# Nanobody substitutions against an Amycolatopsis NlpC/P60 protein

The surface covered by this nanobody consisted of a helical patch, rich in nonpolar side chains, and the loops beside it. It belonged to an NlpC/P60 domain-containing protein from Amycolatopsis. Every structure and outcome described here came from computation, not measurement.

Target sequence: MLSAVMVALFSGVAVQASAAPVDYEQVGDLAHTQYELGKPFVYGAAGPNSFDDSGLVKWCYAQFGVPLPRTATAQYTASRAIPDEQRRKGDLVFSGRSAVGIYYDNGDMVIPLPETGKVSLVTVKDTMTTRTLRR

Starting nanobody: QVQLQESGGGLVQPGGSLRLSCAASGRTISGDSSSWFRQAPGKEREFVATAIAGIDKTFYADSVQGRFTVSRDNAKNTVYLQMNSLKPEDTAVYYCAILVPVSPSGYPTYWGQGTQVTVSS

Predicted starting complex, target first:
Amino acid sequence: MLSAVMVALFSGVAVQASAAPVDYEQVGDLAHTQYELGKPFVYGAAGPNSFDDSGLVKWCYAQFGVPLPRTATAQYTASRAIPDEQRRKGDLVFSGRSAVGIYYDNGDMVIPLPETGKVSLVTVKDTMTTRTLRR
Amino acid sequence: QVQLQESGGGLVQPGGSLRLSCAASGRTISGDSSSWFRQAPGKEREFVATAIAGIDKTFYADSVQGRFTVSRDNAKNTVYLQMNSLKPEDTAVYYCAILVPVSPSGYPTYWGQGTQVTVSS
């Protein structure tokens, strides 16, 4: 059934055979496209038609061969902290450990929000922290 | 179960072209993201191209931008990679990947077995 090269459907560990270099700017551009398309916020959704915050992150990175855990807290643990001045398009922006967006440009991030009902482009606040999946 | 069968690899001279095909069975893939990856000997598997599920958007690795085109024929349930202006650096095993949008546990990715592309004089 599942061989050593097969993608595991349920464990976040099994799909990470050596990952290709991530094109982080294209991850950010893909996230921004979901904002431009007005994709709805739906709690528990992870694309392609609707998203919550960590669902958007997981979906965008998966398109480029980077599997991520489902929850924002697990995505926080899977990433590493970097100084805000090293932040690049595609990096993750966290409010605490429970809310996550994808950094875009000009101090803005893409994040699906329940209060707007959709994927939104919002300013990163000074209380938020930058984390990266870049190696 | 979903199965992906790649074809179209082979030996080609620099500057030449190949078209890789990835025929899917066990699932209609028109609602899935369709991607190509490659792995050269001694290197990590790397992203090549993707066609994003549900929208008219494609992305390419910088090293292939302008030379490779990903497409699909939904009637044939098949994904293609058109590779033009091939270089020796494009030599690798090419893998088709289908990202299925299954929401509760994430996105199972199904992989083909790979097809060898060799670019040399």

Residues are numbered sequentially along each chain, without an antibody numbering scheme. Each trial altered the current lead, initially the starting nanobody.

## Trial 1: Ala53Ile and Phe59Asn

Isoleucine in place of Ala53 was combined with asparagine in place of Phe59, both in the binder's CDR2 loop. Ala53 had touched target Pro48, and Phe59 had rested against target Gln26, Leu30 and Phe64. Predicted binding trailed far behind that of the current lead. No reliable pose emerged. Crowding at position 53 or loss of the aromatic ring could have been responsible.

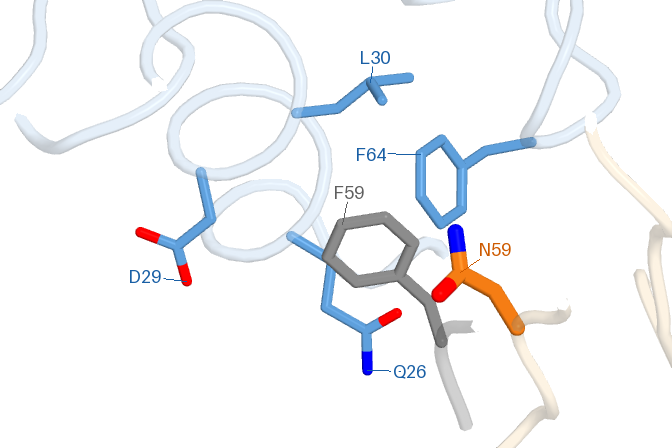
Asparagine in place of Phe59 near target Gln26, Leu30 and Phe64, with the old side chain gray, the new one orange and target residues blue. The close-ups each come from a single predicted structure, whose polar contacts are dashed; the description keeps to bonds found in a majority of the models.

## Trial 2: Gly106Asp

Aspartate was put in place of Gly106, a CDR3 residue that had only grazed target Lys58. The variant's predicted interaction was stronger, and it became the current lead. Asp106 made no steady contact, but the pose shifted: binder Ser105 reached target Arg70, while binder Pro101 left target Pro48. A less flexible loop, or a negative charge near Lys58, may have helped.

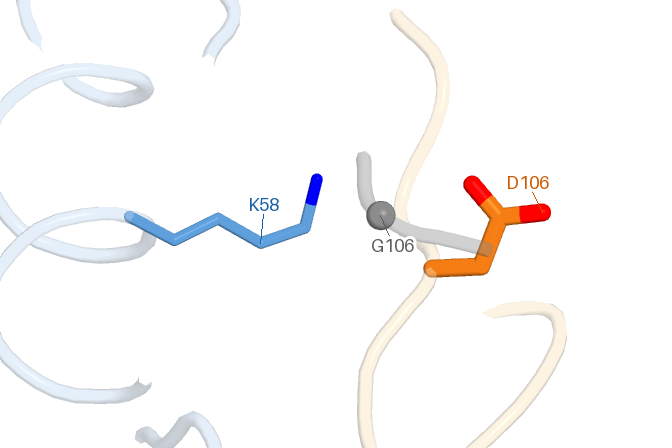
Aspartate in place of Gly106, with target Lys58.

## Trial 3: Ser33Arg

Arginine was put in place of Ser33, the CDR1 residue hydrogen-bonded to target Gln63. The prediction was for a far poorer binder than the current lead. The variant could not be placed with confidence, suggesting that a long, charged side chain did not fit where serine had.

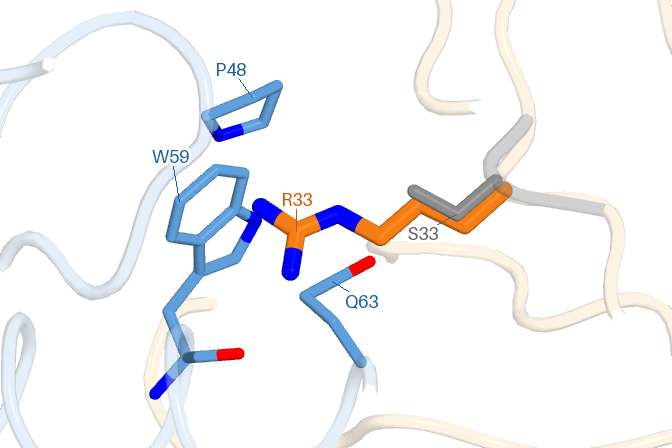
Arginine in place of Ser33, overlaid on the earlier pose, with target Pro48, Trp59 and Gln63.

## Trial 4: Ile55Arg and Tyr107Val

Arginine in place of Ile55 (CDR2) accompanied valine in place of Tyr107 (CDR3). Ile55 had touched target Leu37. Tyr107 had lain against target Ala46, Lys58, Trp59 and Ala62, with hydrogen bonds to Ala46 and Trp59. Predicted binding was impaired, and the pair was dropped.

Arg55 still reached Leu37, but Val107 retained only Ala46. The shifted binder gained contacts with target Pro48 and the Ala46 backbone while losing Arg70. Removal of the broad ring was a plausible cause, although arginine may have contributed.

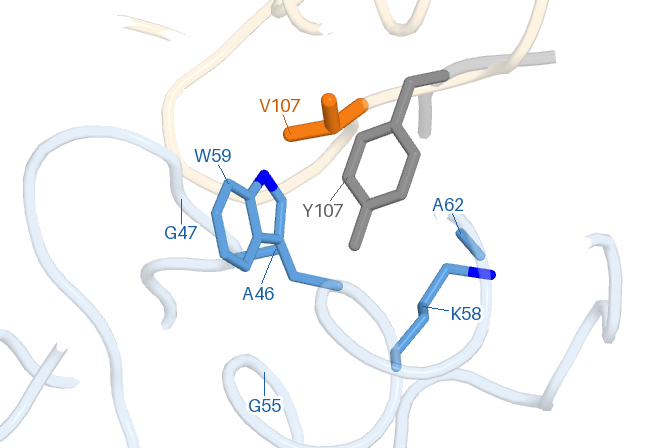
Valine in place of Tyr107, with target Ala46, Lys58, Trp59 and Ala62.

## Trial 5: Ile52Trp

Tryptophan was put in place of Ile52, a CDR2 residue nestled against target Leu30, Trp59 and Gln63. Modelled binding fell far short of the current lead's. No dependable complex was obtained. Although hydrophobic, the indole ring was probably too bulky for this space.

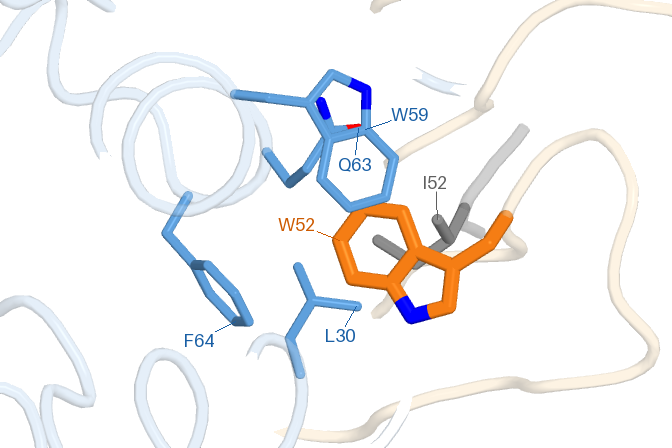
Tryptophan in place of Ile52, with target Leu30, Trp59, Gln63 and Phe64.

## Trial 6: Ser33Gln

Glutamine was put in place of binder Ser33, the partner of target Gln63. The computed interaction was much weaker than that of the current lead. The pose was again uncertain. Glutamine is neutral and can form hydrogen bonds, so length, which it shares with arginine, seemed the likelier obstacle.

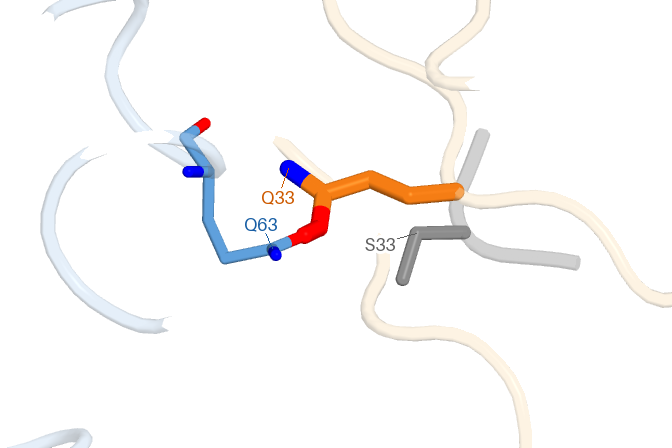
Glutamine in place of Ser33, with target Gln63.

## Trial 7: Thr50Ile and Tyr107Phe

Isoleucine in place of Thr50 (CDR2) was paired with phenylalanine in place of Tyr107. Thr50 had just brushed target Gln63 and Phe64, whereas Tyr107 had supplied both ring packing and hydrogen bonds. The variant was predicted to be a better binder, and both substitutions entered the current lead.

Ile50 packed against Gln63, and Phe107 kept the contacts with target Ala46, Lys58, Trp59 and Ala62. As the pose shifted, binder Pro104 formed a backbone hydrogen bond with Ala46. The tyrosine hydroxyl therefore appeared dispensable, although neither substitution could be credited alone.

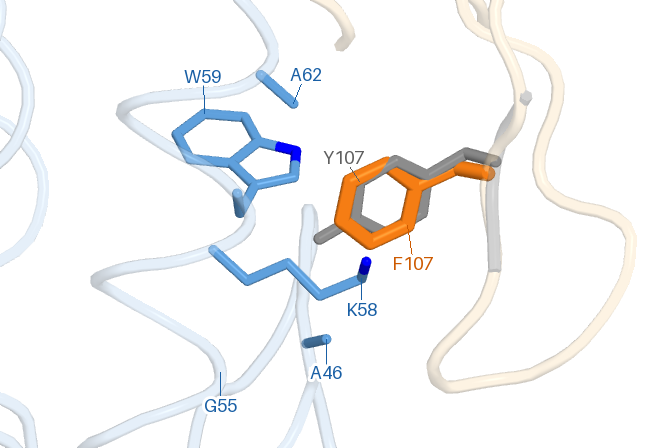
Phenylalanine in place of Tyr107, with target Ala46, Lys58, Trp59 and Ala62.

## Trial 8: Leu99Tyr

Tyrosine was put in place of Leu99, which had packed from CDR3 against target Ala62 and Gln63. Computed binding was severely impaired. Tyr99 only skimmed Ala62, Gln63 and Gly65, and binder Ser105 lost target Arg70. The longer, rigid side chain apparently could not settle where leucine had.

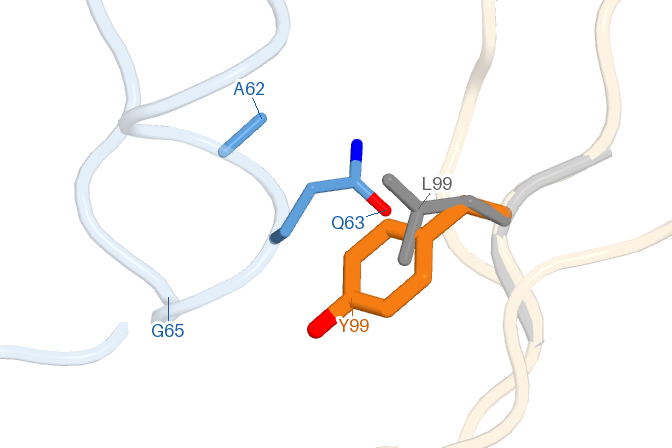
Tyrosine in place of Leu99, with the old binder overlaid on the new pose beside target Ala62, Gln63 and Gly65.

## Trial 9: Ile52Arg

Arginine was put in place of binder Ile52, the neighbor of target Leu30, Trp59 and Gln63. Predicted binding lagged far behind the current lead's. The variant found no convincing position, plausibly because both its length and its charge were ill suited to this largely nonpolar site.

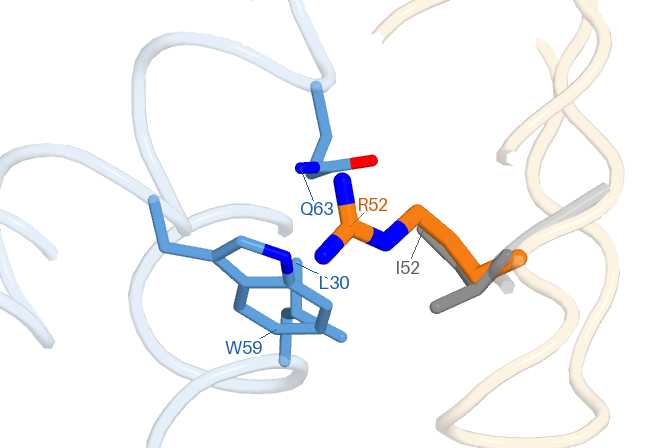
Arginine in place of Ile52, overlaid on the earlier pose, with target Leu30, Trp59 and Gln63.

## Trial 10: Phe59His

Histidine was put in place of binder Phe59, which now covered target Gln26, Asp29, Leu30 and Phe64. The modelled interaction was far weaker than that of the current lead. His59 hydrogen-bonded to Gln26 and still touched Phe64, but lost Asp29 and Leu30. The new bond apparently could not replace broad hydrophobic coverage, which asparagine would also have lacked.

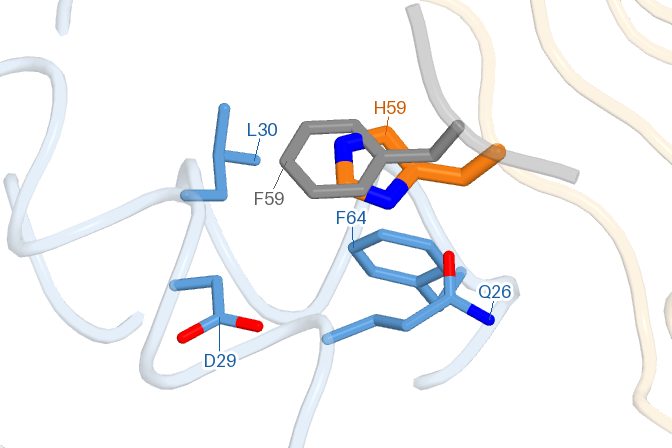
Histidine in place of Phe59, with target Gln26, Asp29, Leu30 and Phe64.

## Trial 11: Ile52Thr and Ser105Ala

Threonine in place of Ile52 was combined with alanine in place of Ser105 (CDR3). Ile52 had contacted target Leu30, Trp59 and Gln63, and Ser105 had touched target Arg70. A much poorer binder was predicted. The pose could not be trusted. Smaller, polar threonine was the likelier cause, given the earlier sensitivity of position 52, but the two effects were not separated.

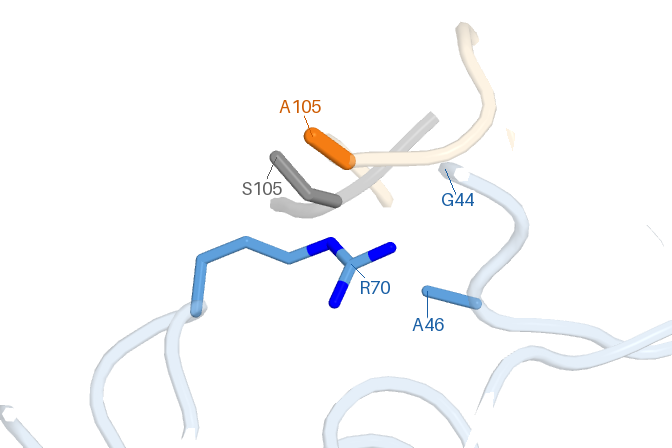
Alanine in place of Ser105, with target Gly44, Ala46 and Arg70.

## Trial 12: Ile50Leu

Leucine was put in place of binder Ile50, which had leaned on target Gln63. Predicted binding was essentially unchanged, and the current lead kept isoleucine. Leu50 reached target Phe64 as well as Gln63, but binder Pro104 lost its backbone bond to target Ala46. The gain and loss may have offset each other.

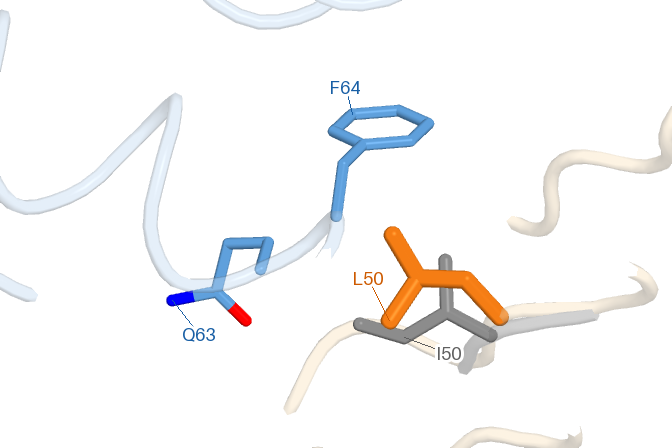
Leucine in place of Ile50, with target Gln63 and Phe64.

## Trial 13: Ile52Gly

Glycine was put in place of binder Ile52, removing the side chain that met target Leu30, Trp59 and Gln63. Computed binding trailed the current lead's by a wide margin. No credible pose resulted. With larger and smaller replacements alike faring badly, the site appeared to require a close hydrophobic fit.

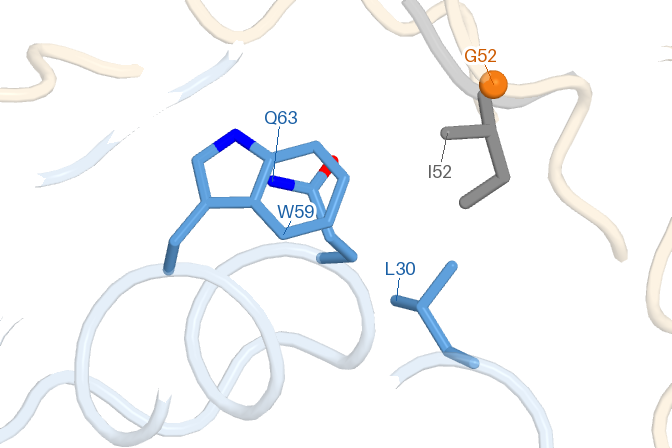
Glycine in place of Ile52, with target Leu30, Trp59 and Gln63.

## Trial 14: Pro108Ile

Isoleucine was put in place of Pro108, a CDR3 residue without lasting target contact. The predicted interaction was stronger, and this variant became the current lead.

Ile108 made no steady contact either. However, binder Asp106 formed a salt bridge with target Lys58, binder Ala53 touched target Pro48, and binder Ser105 exchanged packing against target Arg70 for a backbone hydrogen bond. Binder Leu99 lost target Gln63. Removing proline's backbone constraint may have let the loop settle more favorably.

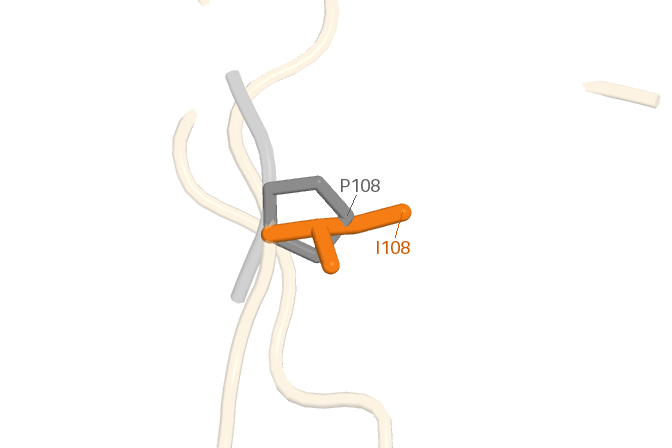
Isoleucine in place of Pro108, with no target residue near enough to draw.

## Trial 15: Ser105His

Histidine was put in place of binder Ser105, whose backbone had bonded to target Arg70. The variant was predicted to be on par with the current lead, so serine stayed. His105 kept that bond, packed against target Gly44 and hydrogen-bonded to its backbone. These gains were perhaps cancelled as binder Glu44 lost target Ala19 and binder Pro104 lost its bond to target Ala46.

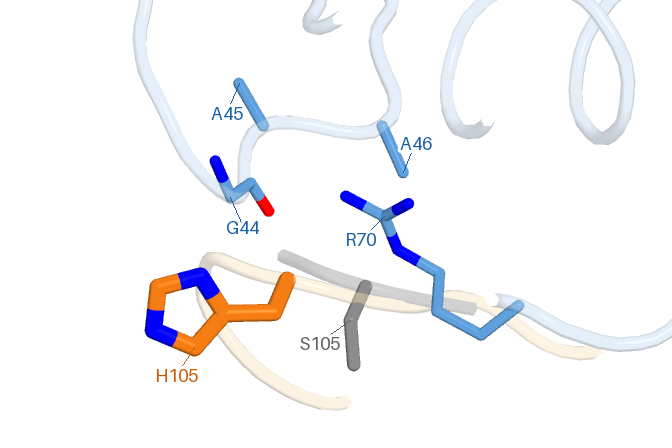
Histidine in place of Ser105, with target Gly44, Ala46 and Arg70.

## What the predictions favored

The best design came from trial 14 and carried Ile50, Asp106, Phe107 and Ile108. Its interface was modelled with confidence, and its predicted binding far surpassed that of the starting nanobody.

Final nanobody: QVQLQESGGGLVQPGGSLRLSCAASGRTISGDSSSWFRQAPGKEREFVAIAIAGIDKTFYADSVQGRFTVSRDNAKNTVYLQMNSLKPEDTAVYYCAILVPVSPSDFITYWGQGTQVTVSS

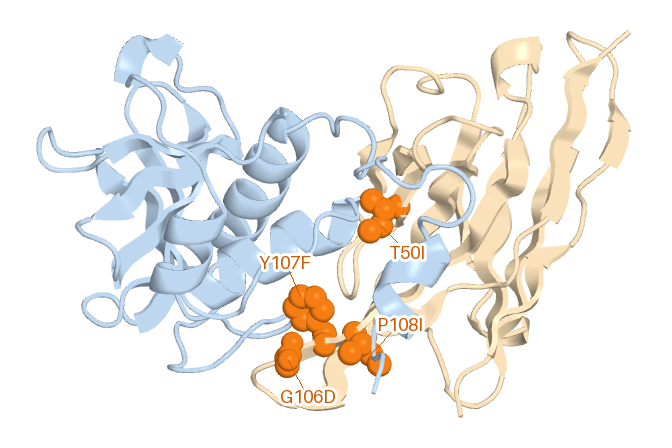
The final complex, with the target pale blue, the binder pale orange and the substituted side chains as orange spheres.

The predictions favored close, mostly hydrophobic packing on the target's helices. On the binder, this meant isoleucine at 52 against target Leu30 and Trp59, phenylalanine at 59 over Leu30 and Phe64, leucine at 99 beside Ala62, and isoleucine or leucine at 50 against Gln63. An aromatic ring at 107 spanned target Ala46, Lys58, Trp59 and Ala62. Binder Phe37 and Phe47, both in the framework, also covered target Phe64 but were never varied.

The favored polar contacts came from a small serine at 33, bonded to target Gln63, and an aspartate at 106, paired with target Lys58 once isoleucine had replaced proline at 108. Position 105 bonded to target Arg70 through its backbone and accepted serine or histidine. The predictions argued against long side chains at 33, polar replacements at 59, tyrosine at 99, and bulky, charged or undersized residues at 52.